# Designing a minibinder for small ribosomal subunit protein bS16

The target is bacterial small ribosomal subunit protein bS16.

Target sequence: MVRIRLRRVGKKGQPTYRIVVVDSRNPRDGAYLDTVGFYNPRTDPPFIQVDGEKAKAWLQRGAQPSPAVAHILRKLGIGETGNRHEGPH

Starting binder sequence: DEEEKERLLESIEYLVVVMFDLLIGAPKELIIDSLKEVLKLAKEIGNEKMIKYTYKLLGLVAKLMEGEDKDIKKEIMKQAEKFIDYIQELIDQ

The two are predicted to dock like this:
């Protein structure tokens, strides 16, 4: 129902990305429910910010991250909880 | 159509993962796995330019695996950004 996705927001020469929460019933350019992160690969060193508390809250509400977002959150240590509907296995 | 646009958006997401993993020093096998997903999407879309970009990135990553090289890392980042720009142009049509 609710998804967490990457969206490109930068223009040519300014490639920046946001990690956004959207309603799956309107997944195209639907209104963002929230923004949980920001990524700028152009900085040296590269810059990434994710609001871990906000991201965890959305995940606990059952928001489904895209495979790419799930990968990034896992690498940052966000979203490892015991909230699975089947329990810890 | 809407399915193709979703595949284009998904391709951008995997390319961002490639750039992210390269910058944090993730195992190059994970970067290759992400590029394989982009290749699969490019073939499903049937876009030869996307396929060409993906093979170029795969070749650069393979070369990086033979020896760390900051120039090769910079080239991968540059090509991934160009690829994303191209995909965004397709979405914006």
């Amino acid at each position: 129902m609710v998804r967490i996705r990457l969206r490109r927001v930068g223009k040519k020469g300014q490639p920046t990305y946001r990690i956004v929460v959207v309603d799956s019933r309107n997944p195209r350019d639907g209104a963002y429910l929230d923004t949980v992160g920001f990524y700028n690969p152009r900085t040296d060193p590269p810059f990434i910010q994710v609001d871990g508390e906000k991201a965890k809250a959305w995940l606990q509400r059952g928001a489904q991250p895209s495979p790419a977002v799930a990968h990034i959150l896992r690498k940052l240590g966000i979203g490892e909880t015991g909230n699975r509907h089947e329990g810890p296995h | 159509d809407e399915e193709e646009k979703e595949r284009l958006l998904e391709s951008i997401e995997y390319l961002v993962v490639v750039m992210f993993d390269l910058l944090i020093g993730a195992p190059k096998e994970l970067i290759i796995d992400s590029l394989k997903e982009v290749l699969k999407l490019a073939k499903e879309i049937g876009n030869e330019k996307m396929i060409k970009y993906t093979y170029k990135l795969l070749g650069l990553v393979a070369k990086l695996m033979e020896g760390e090289d900051k120039d090769i890392k910079k080239e991968i980042m540059k090509q991934a950004e160009k690829f994303i720009d191209y995909i965004q142009e397709l979405i914006d049509q």

All structures and effects described here come from computational prediction, and real binding may differ.

## The binder's first two helices

What happens if the starting binder receives Lys5Asp + Leu30Asp? The pair is predicted to boost binding. In helix 2, Leu30 only grazes the target's His71 and Lys75, whereas Asp30 forms a salt bridge with Lys75. In helix 1, Lys5 has no lasting contact, and Asp5 brushes target Arg28. Both acids plausibly suit these basic neighbours, though their contributions cannot be separated. This variant becomes the reference, the best design so far, on which further replacements are made.

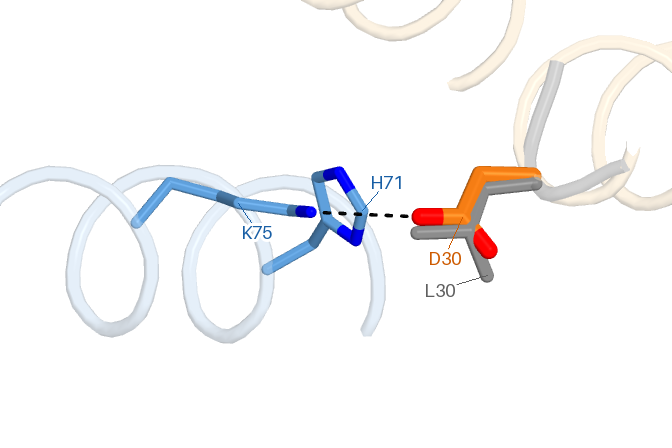
Leu30Asp beside target His71 and Lys75, with the old side chain in gray, the new one in orange and target residues in blue. The close-ups each come from a single predicted structure, whose polar contacts are dashed; the text goes by what most predictions agree on, which may be fewer bonds.

Does Tyr14Phe, in helix 1, make a difference? Predicted binding stays about the same. Tyrosine skims target Pro67 and Ala68, while phenylalanine, the same ring without the hydroxyl, rests against Pro67. The closer fit brings no evident gain, and the reference keeps Tyr14.

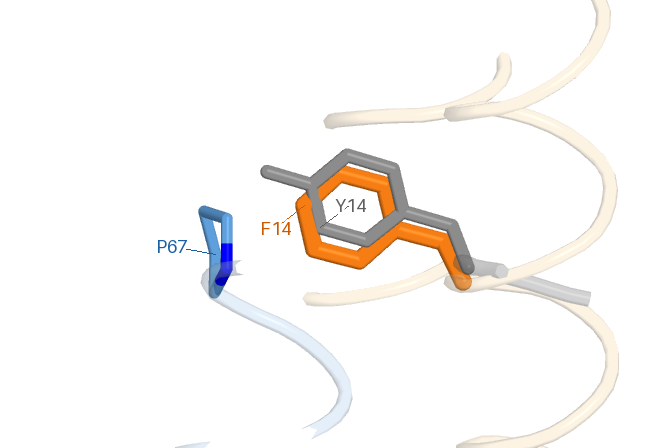
Tyr14Phe next to target Pro67.

How does the binder fare with Glu6Tyr + Ala26Trp? This variant is predicted to diminish binding and is dropped. Glu6, in helix 1, has a salt bridge with target Arg5, but tyrosine makes only glancing contact with Arg5 and Arg28. In the loop after that helix, Trp26 lies against target Lys75, which alanine hardly reaches. New salt bridges also join binder Asp21 to Lys75 and binder Glu89 to target Lys12. Losing the charge at position 6 may outweigh these additions, but the bulky tryptophan could also be responsible.

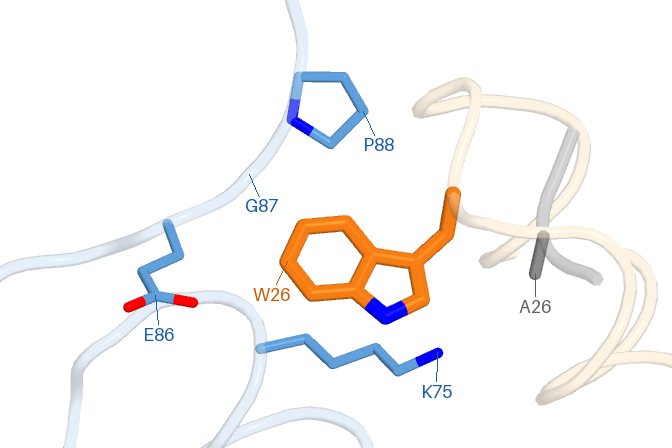
Ala26Trp with target Lys75, Glu86, Gly87 and Pro88.

What about Leu9Tyr, also in helix 1? It leaves predicted binding essentially unchanged. Leucine is only in light contact with target Arg5, while tyrosine leans on target Arg28. Nearby, binder Glu6 gains a salt bridge to Arg28 and binder Glu13 loses its bridge to Arg5. Gains and losses may cancel, and Leu9 stays.

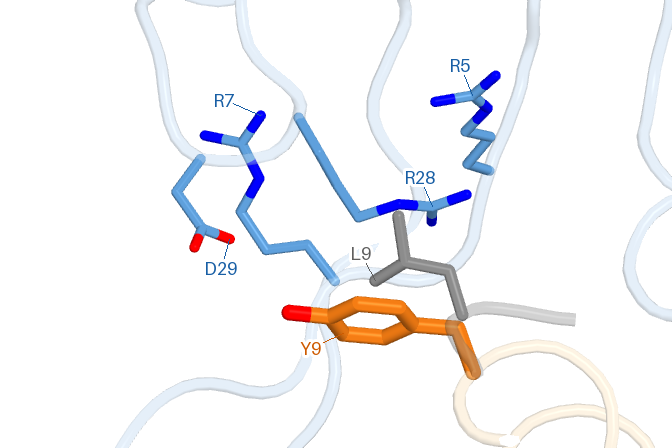
Tyrosine and leucine at the site of Leu9Tyr, among target Arg5, Arg7, Arg28 and Asp29.

## Around the target's Pro41 and Arg42

What does Glu81Leu do in helix 4? It is predicted to diminish binding. Glutamate sits against target Pro15 and forms a salt bridge with target Arg42. Leucine touches Pro15, Pro41 and Arg42, but cannot pair with a charge. Although the binder gains contacts elsewhere, its Glu13 also loses the bridge to target Arg5. Nonpolar packing seems a poor substitute for the acid, so Glu81 is retained.

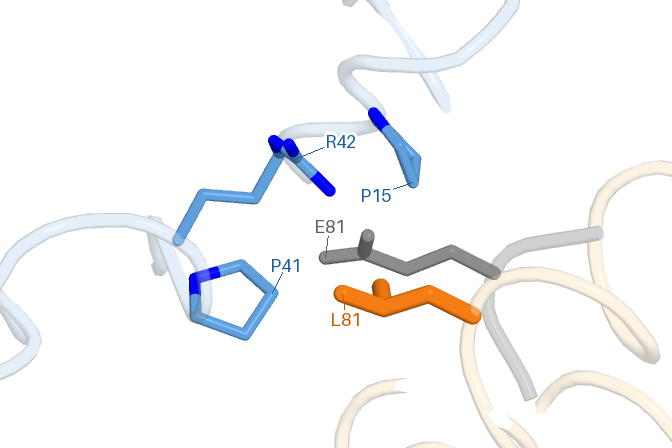
Glu81Leu beside target Pro15, Pro41 and Arg42.

And if the replacements are Leu23Gln + Glu66Ala? Together they are predicted to boost binding greatly. Leu23, late in helix 1, simply rests on target Pro46. Glutamine keeps that contact, adds packing on target Pro41, and hydrogen bonds to target Tyr39 and the Pro41 backbone. Its amide can both donate and accept hydrogen bonds, reaching polar partners that leucine cannot use.

Binder position 66, in helix 3, has no stable contact in either form, and binder Glu89 gains a salt bridge with target Lys12. Gln23 is the likelier cause, although the pair does not prove it. This variant is the new reference.

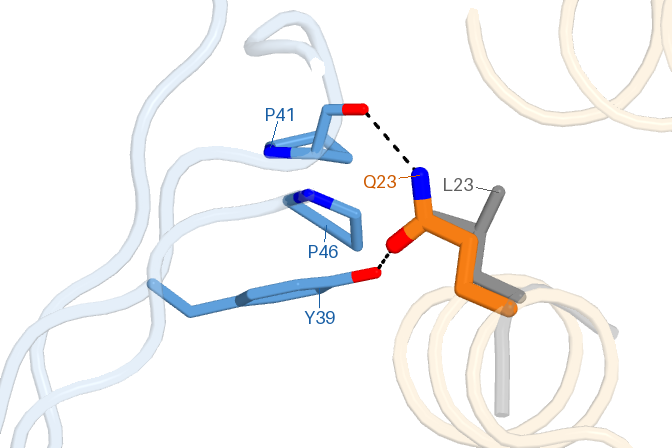
Leu23Gln with target Tyr39, Pro41 and Pro46.

How does Glu81Thr, a small polar choice in helix 4, compare? The model predicts that it diminishes binding. Threonine still touches target Pro15 but gives up both the packing and the salt bridge with target Arg42. As with leucine, the missing negative charge is a likely explanation, and the reference keeps glutamate.

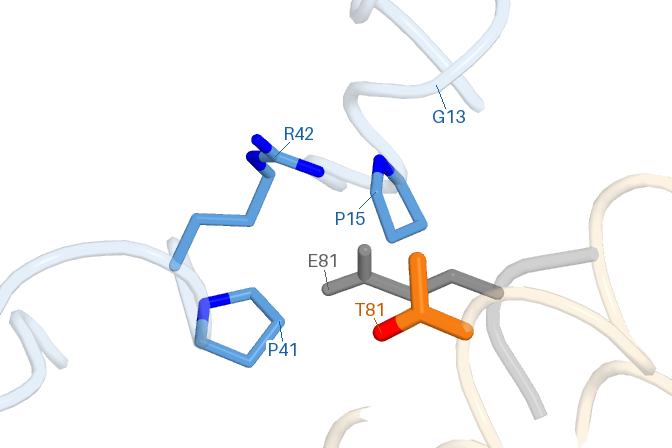
Glu81Thr near target Gly13, Pro15, Pro41 and Arg42.

## Helix 1 and its flank in helix 2

What follows from Asp5Arg + Ile32Val? Binding is predicted to hold roughly steady, and neither replacement is adopted. Arg5 of the binder loses aspartate's faint contact with target Arg28, position 32 in helix 2 stays clear of the target, and binder Gln88 comes to rest on target Arg8. Tolerance of a charge reversal at position 5 suggests that Asp30 supplied more of the earlier gain from Lys5Asp + Leu30Asp.

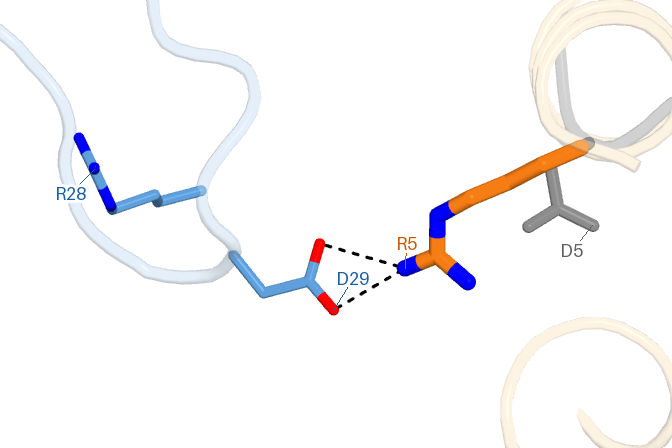
Asp5Arg near target Arg28 and Asp29.

Does lengthening the helix 2 acid with Asp30Glu matter? The prediction shows no real change in binding. Either residue forms the salt bridge with target Lys75, whose flexible side chain can presumably accommodate both lengths. Asp30 remains.

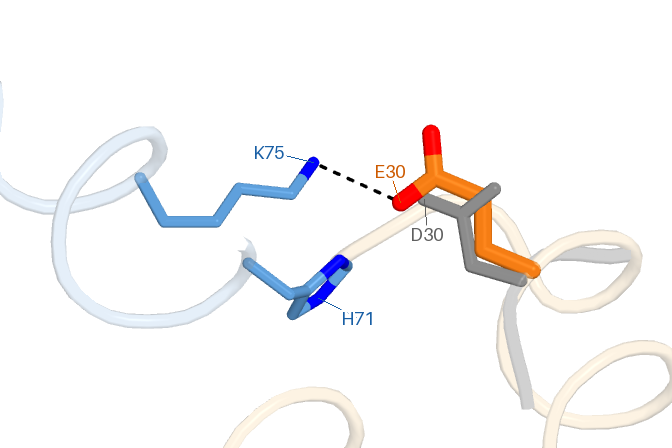
Asp30Glu beside target His71 and Lys75.

What comes of Leu9Phe + Asp21Tyr, both in helix 1? They are predicted to diminish binding, so the reference stands. Phe9 lies against target Arg28, which leucine only skims. Tyr21 preserves aspartate's hydrogen bond to target His71, but its packing shifts from His71 to target Lys75. Binder Glu13 loses its bridge to target Arg5, and binder Ile84 moves from target Tyr17 to Arg8. Since a ring at position 9 was tolerated before, suspicion falls on removing the acid near Lys75, though that replacement is not tested alone.

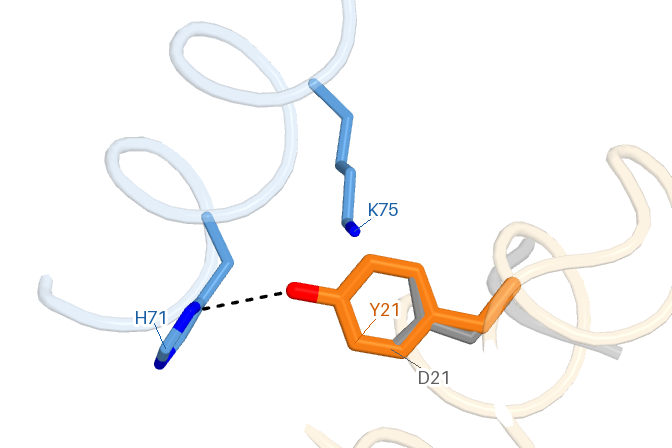
Asp21Tyr with target His71 and Lys75.

Does Tyr14Phe behave differently now that the binder carries Gln23? Predicted binding is again much the same. Phenylalanine settles on target Pro67, where tyrosine only brushes Pro67 and Ala68. The hydroxyl appears to matter little, and the replacement is not kept.

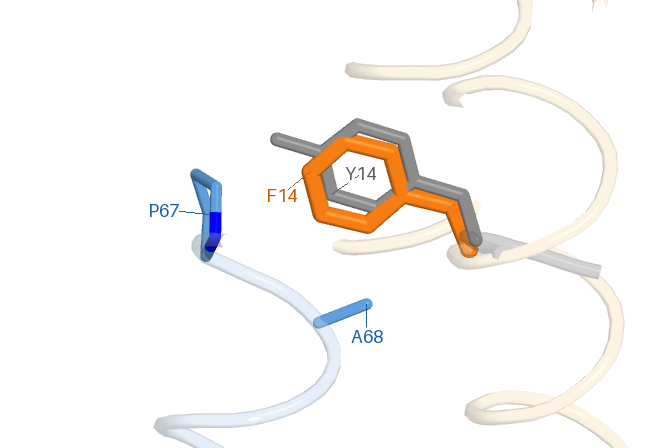
Tyr14Phe beside target Pro67 and Ala68.

What is the effect of Phe20Leu + Ile84Leu, in helices 1 and 4? The pair makes little difference to predicted binding. Phe20 nestles among target Tyr39, Ile48, Ile72, Lys75 and Leu76. The smaller leucine no longer reaches Lys75 or Leu76, but keeps the other contacts and the backbone hydrogen bond with Tyr39. Both residues at binder position 84 rest on target Tyr17, and binder Asp21 gains a salt bridge with Lys75. The hydrophobic patch apparently accepts a smaller occupant, but the reference is unchanged.

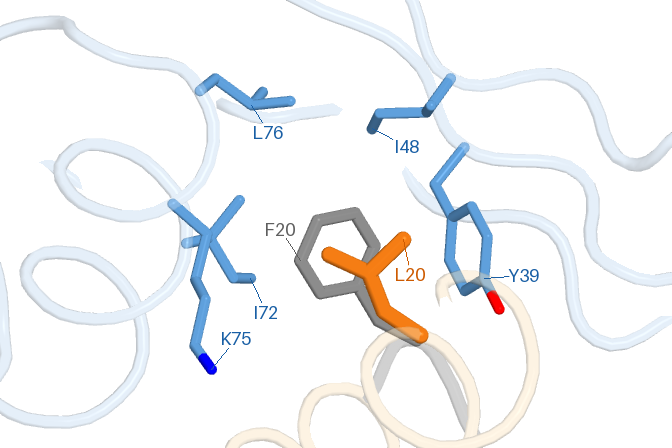
Phe20Leu among target Tyr39, Ile48, Ile72, Lys75 and Leu76.

How about Tyr14Met + Phe20Ile, both in helix 1? Once more the predicted binding stays level, and neither is carried forward. Methionine lies more closely than tyrosine against target Pro67 and Ala68. Isoleucine retains the packing on target Tyr39, Ile48 and Ile72, while losing Lys75, Leu76 and the backbone hydrogen bond. Binder Gln23 also stops packing on target Pro41. Position 20 may need nonpolar bulk more than a ring, although methionine could be masking a cost.

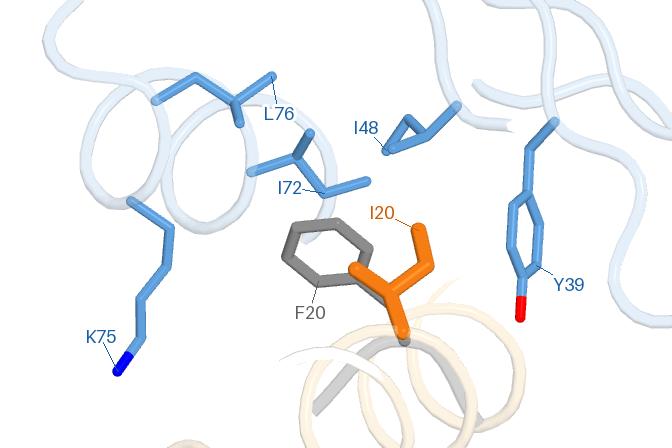
Phe20Ile with target Tyr39, Ile48, Ile72, Lys75 and Leu76.

## Helix 4 and the neighbouring parts of helix 1

What does Ala80Trp bring to helix 4? It is predicted to boost binding. Alanine makes no sustained contact, whereas tryptophan spans target Pro15 and Pro41. Proline rings are good partners for a broad aromatic face, which probably explains the gain. Nearby, binder Glu81 now touches target Gly13, and binder Asp85 hydrogen bonds to the Gly13 backbone. Binder Ile12 takes over from Met19 against target Tyr17. The variant with Trp80 becomes the reference.

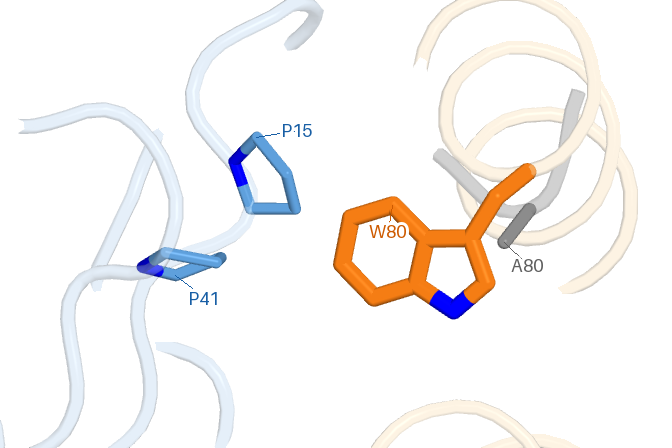
Ala80Trp beside target Pro15 and Pro41.

With tryptophan next door, what does Glu81Thr do? It is still predicted to diminish binding. Threonine keeps the contacts with target Gly13 and Pro15, but offers target Arg42 a hydrogen bond in place of a salt bridge and packing. Binder Glu6 and Glu13 also lose their bridges to target Arg5. A neutral hydroxyl seems unable to stand in for the carboxylate, and Glu81 stays.

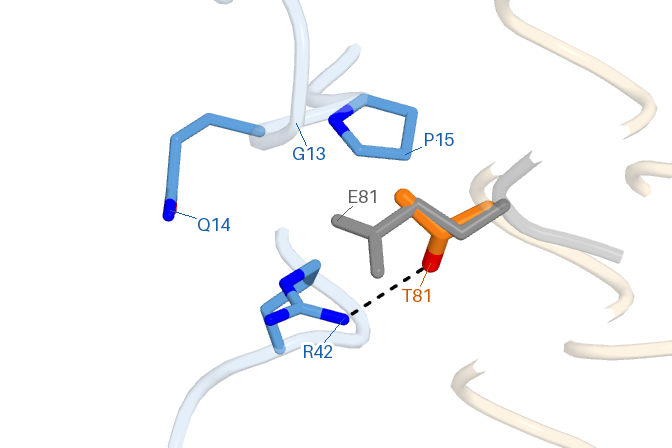
Glu81Thr with target Gly13, Gln14, Pro15 and Arg42.

What about Ala26Ser, in the loop after helix 1? No appreciable change in binding is predicted. Serine hydrogen bonds to target Lys75, which alanine merely grazes. That lysine already pairs with binder Asp30, so another polar partner may add little. The reference keeps Ala26.

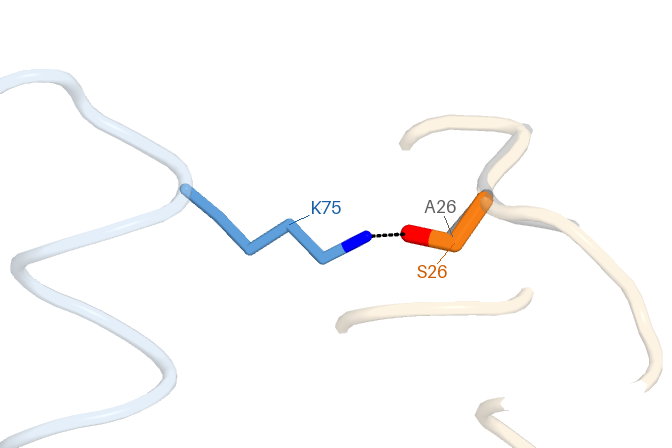
Ala26Ser next to target Lys75.

How does the combination Lys52Ala + Glu81Thr turn out? Binding is predicted to diminish, and the variant is set aside. Binder position 52, in helix 3, does not engage the target with either side chain. Thr81 again trades the salt bridge to target Arg42 for a hydrogen bond, and both bridges to target Arg5 disappear. This resembles Glu81Thr alone, so Lys52Ala offers no evident rescue.

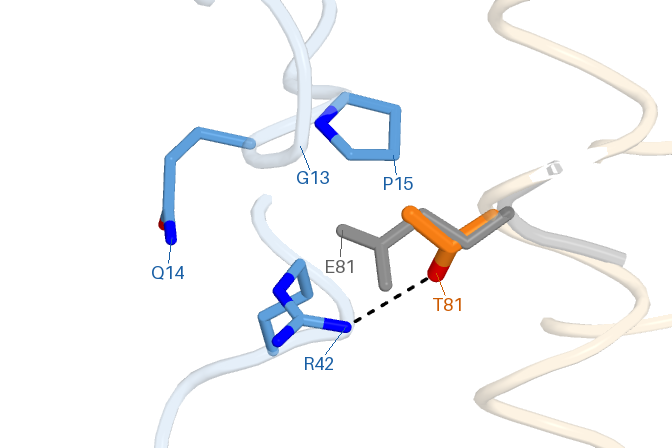
Glu81Thr among target Gly13, Gln14, Pro15 and Arg42.

What happens with Gln23Val, in helix 1? It is predicted to diminish binding sharply. Valine touches only target Pro46, much as the original leucine did, and forfeits the hydrogen bonds to Tyr39 and the Pro41 backbone along with the packing on Pro41. Binder Glu13 also loses its bridge to target Arg5, and binder Glu81 its contact with target Pro15. This single replacement supports the inference that glutamine drove the large gain from Leu23Gln + Glu66Ala. Gln23 is kept.

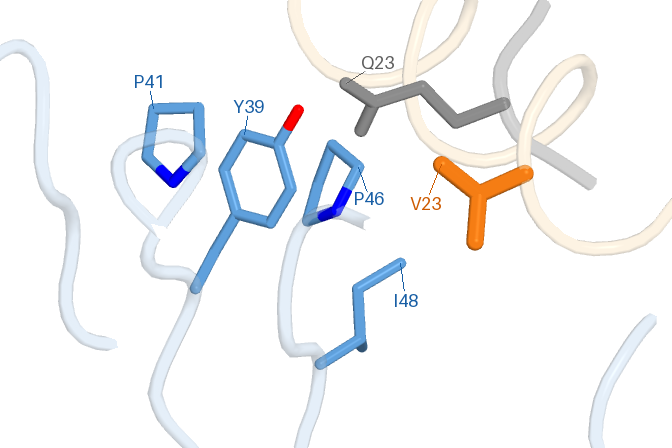
Gln23Val with target Tyr39, Pro41, Pro46 and Ile48.

Does Tyr14Phe matter in the binder that carries Trp80? Here too, predicted binding barely moves. Phenylalanine sits more snugly than tyrosine on target Pro67, while binder Gln88 loses touch with target Arg8. Tyr14 remains.

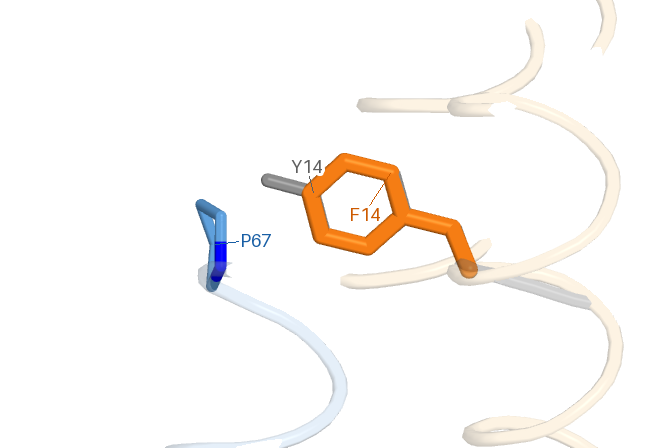
Tyr14Phe alongside target Pro67.

## The interface as a whole

The best design carries Lys5Asp + Leu23Gln + Leu30Asp + Glu66Ala + Ala80Trp. It is predicted to bind far better than the starting design, and its interface is modelled with confidence.

Its sequence: DEEEDERLLESIEYLVVVMFDLQIGAPKEDIIDSLKEVLKLAKEIGNEKMIKYTYKLLGLVAKLMAGEDKDIKKEIMKQWEKFIDYIQELIDQ

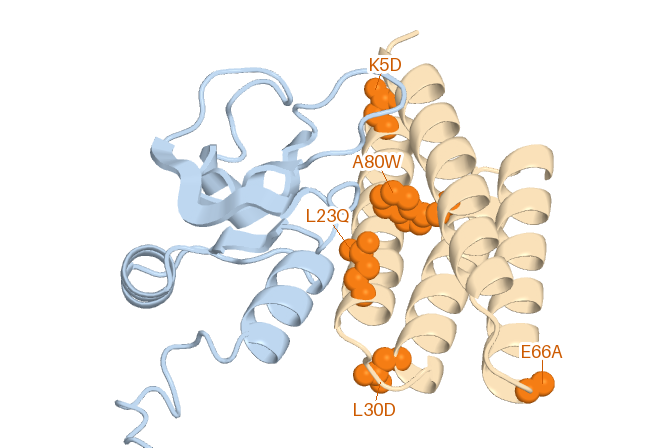
The whole final complex, with the target in pale blue, the binder in pale orange and side chains that differ from the start as orange spheres.

What does bS16 want from a binder? The predictions favor a nonpolar centre on helix 1, with binder Val16 against target Leu6, Tyr17 and Tyr39, Val17 against Ala68 and His71, and position 20 against Tyr39, Ile48 and Ile72. The valines were never varied, while phenylalanine, leucine and isoleucine all appear workable at 20. The clearest preferences lie beside this centre: glutamine at binder position 23, to hydrogen bond with target Tyr39 and the Pro41 backbone, and tryptophan at 80, to cover target Pro15 and Pro41.

Around the edge, the predictions favor acids facing the target's basic residues, above all binder Glu81 opposite Arg42. Aspartate or glutamate at 30 suits target Lys75. Binder Glu6 near target Arg5 and Asp21 near target His71 also seem worth keeping, though that evidence comes from paired replacements. Binder Glu13, Asp85 and Glu89 pair with target Arg5, Arg8 and Lys12 respectively, but were not varied.

The predictions argue against a nonpolar side chain such as valine or leucine at binder position 23, and against giving up the charge at 81 for packing or a neutral hydrogen bond. Closer contact at positions 9, 14 and 26 brings no predicted benefit in the variants tried.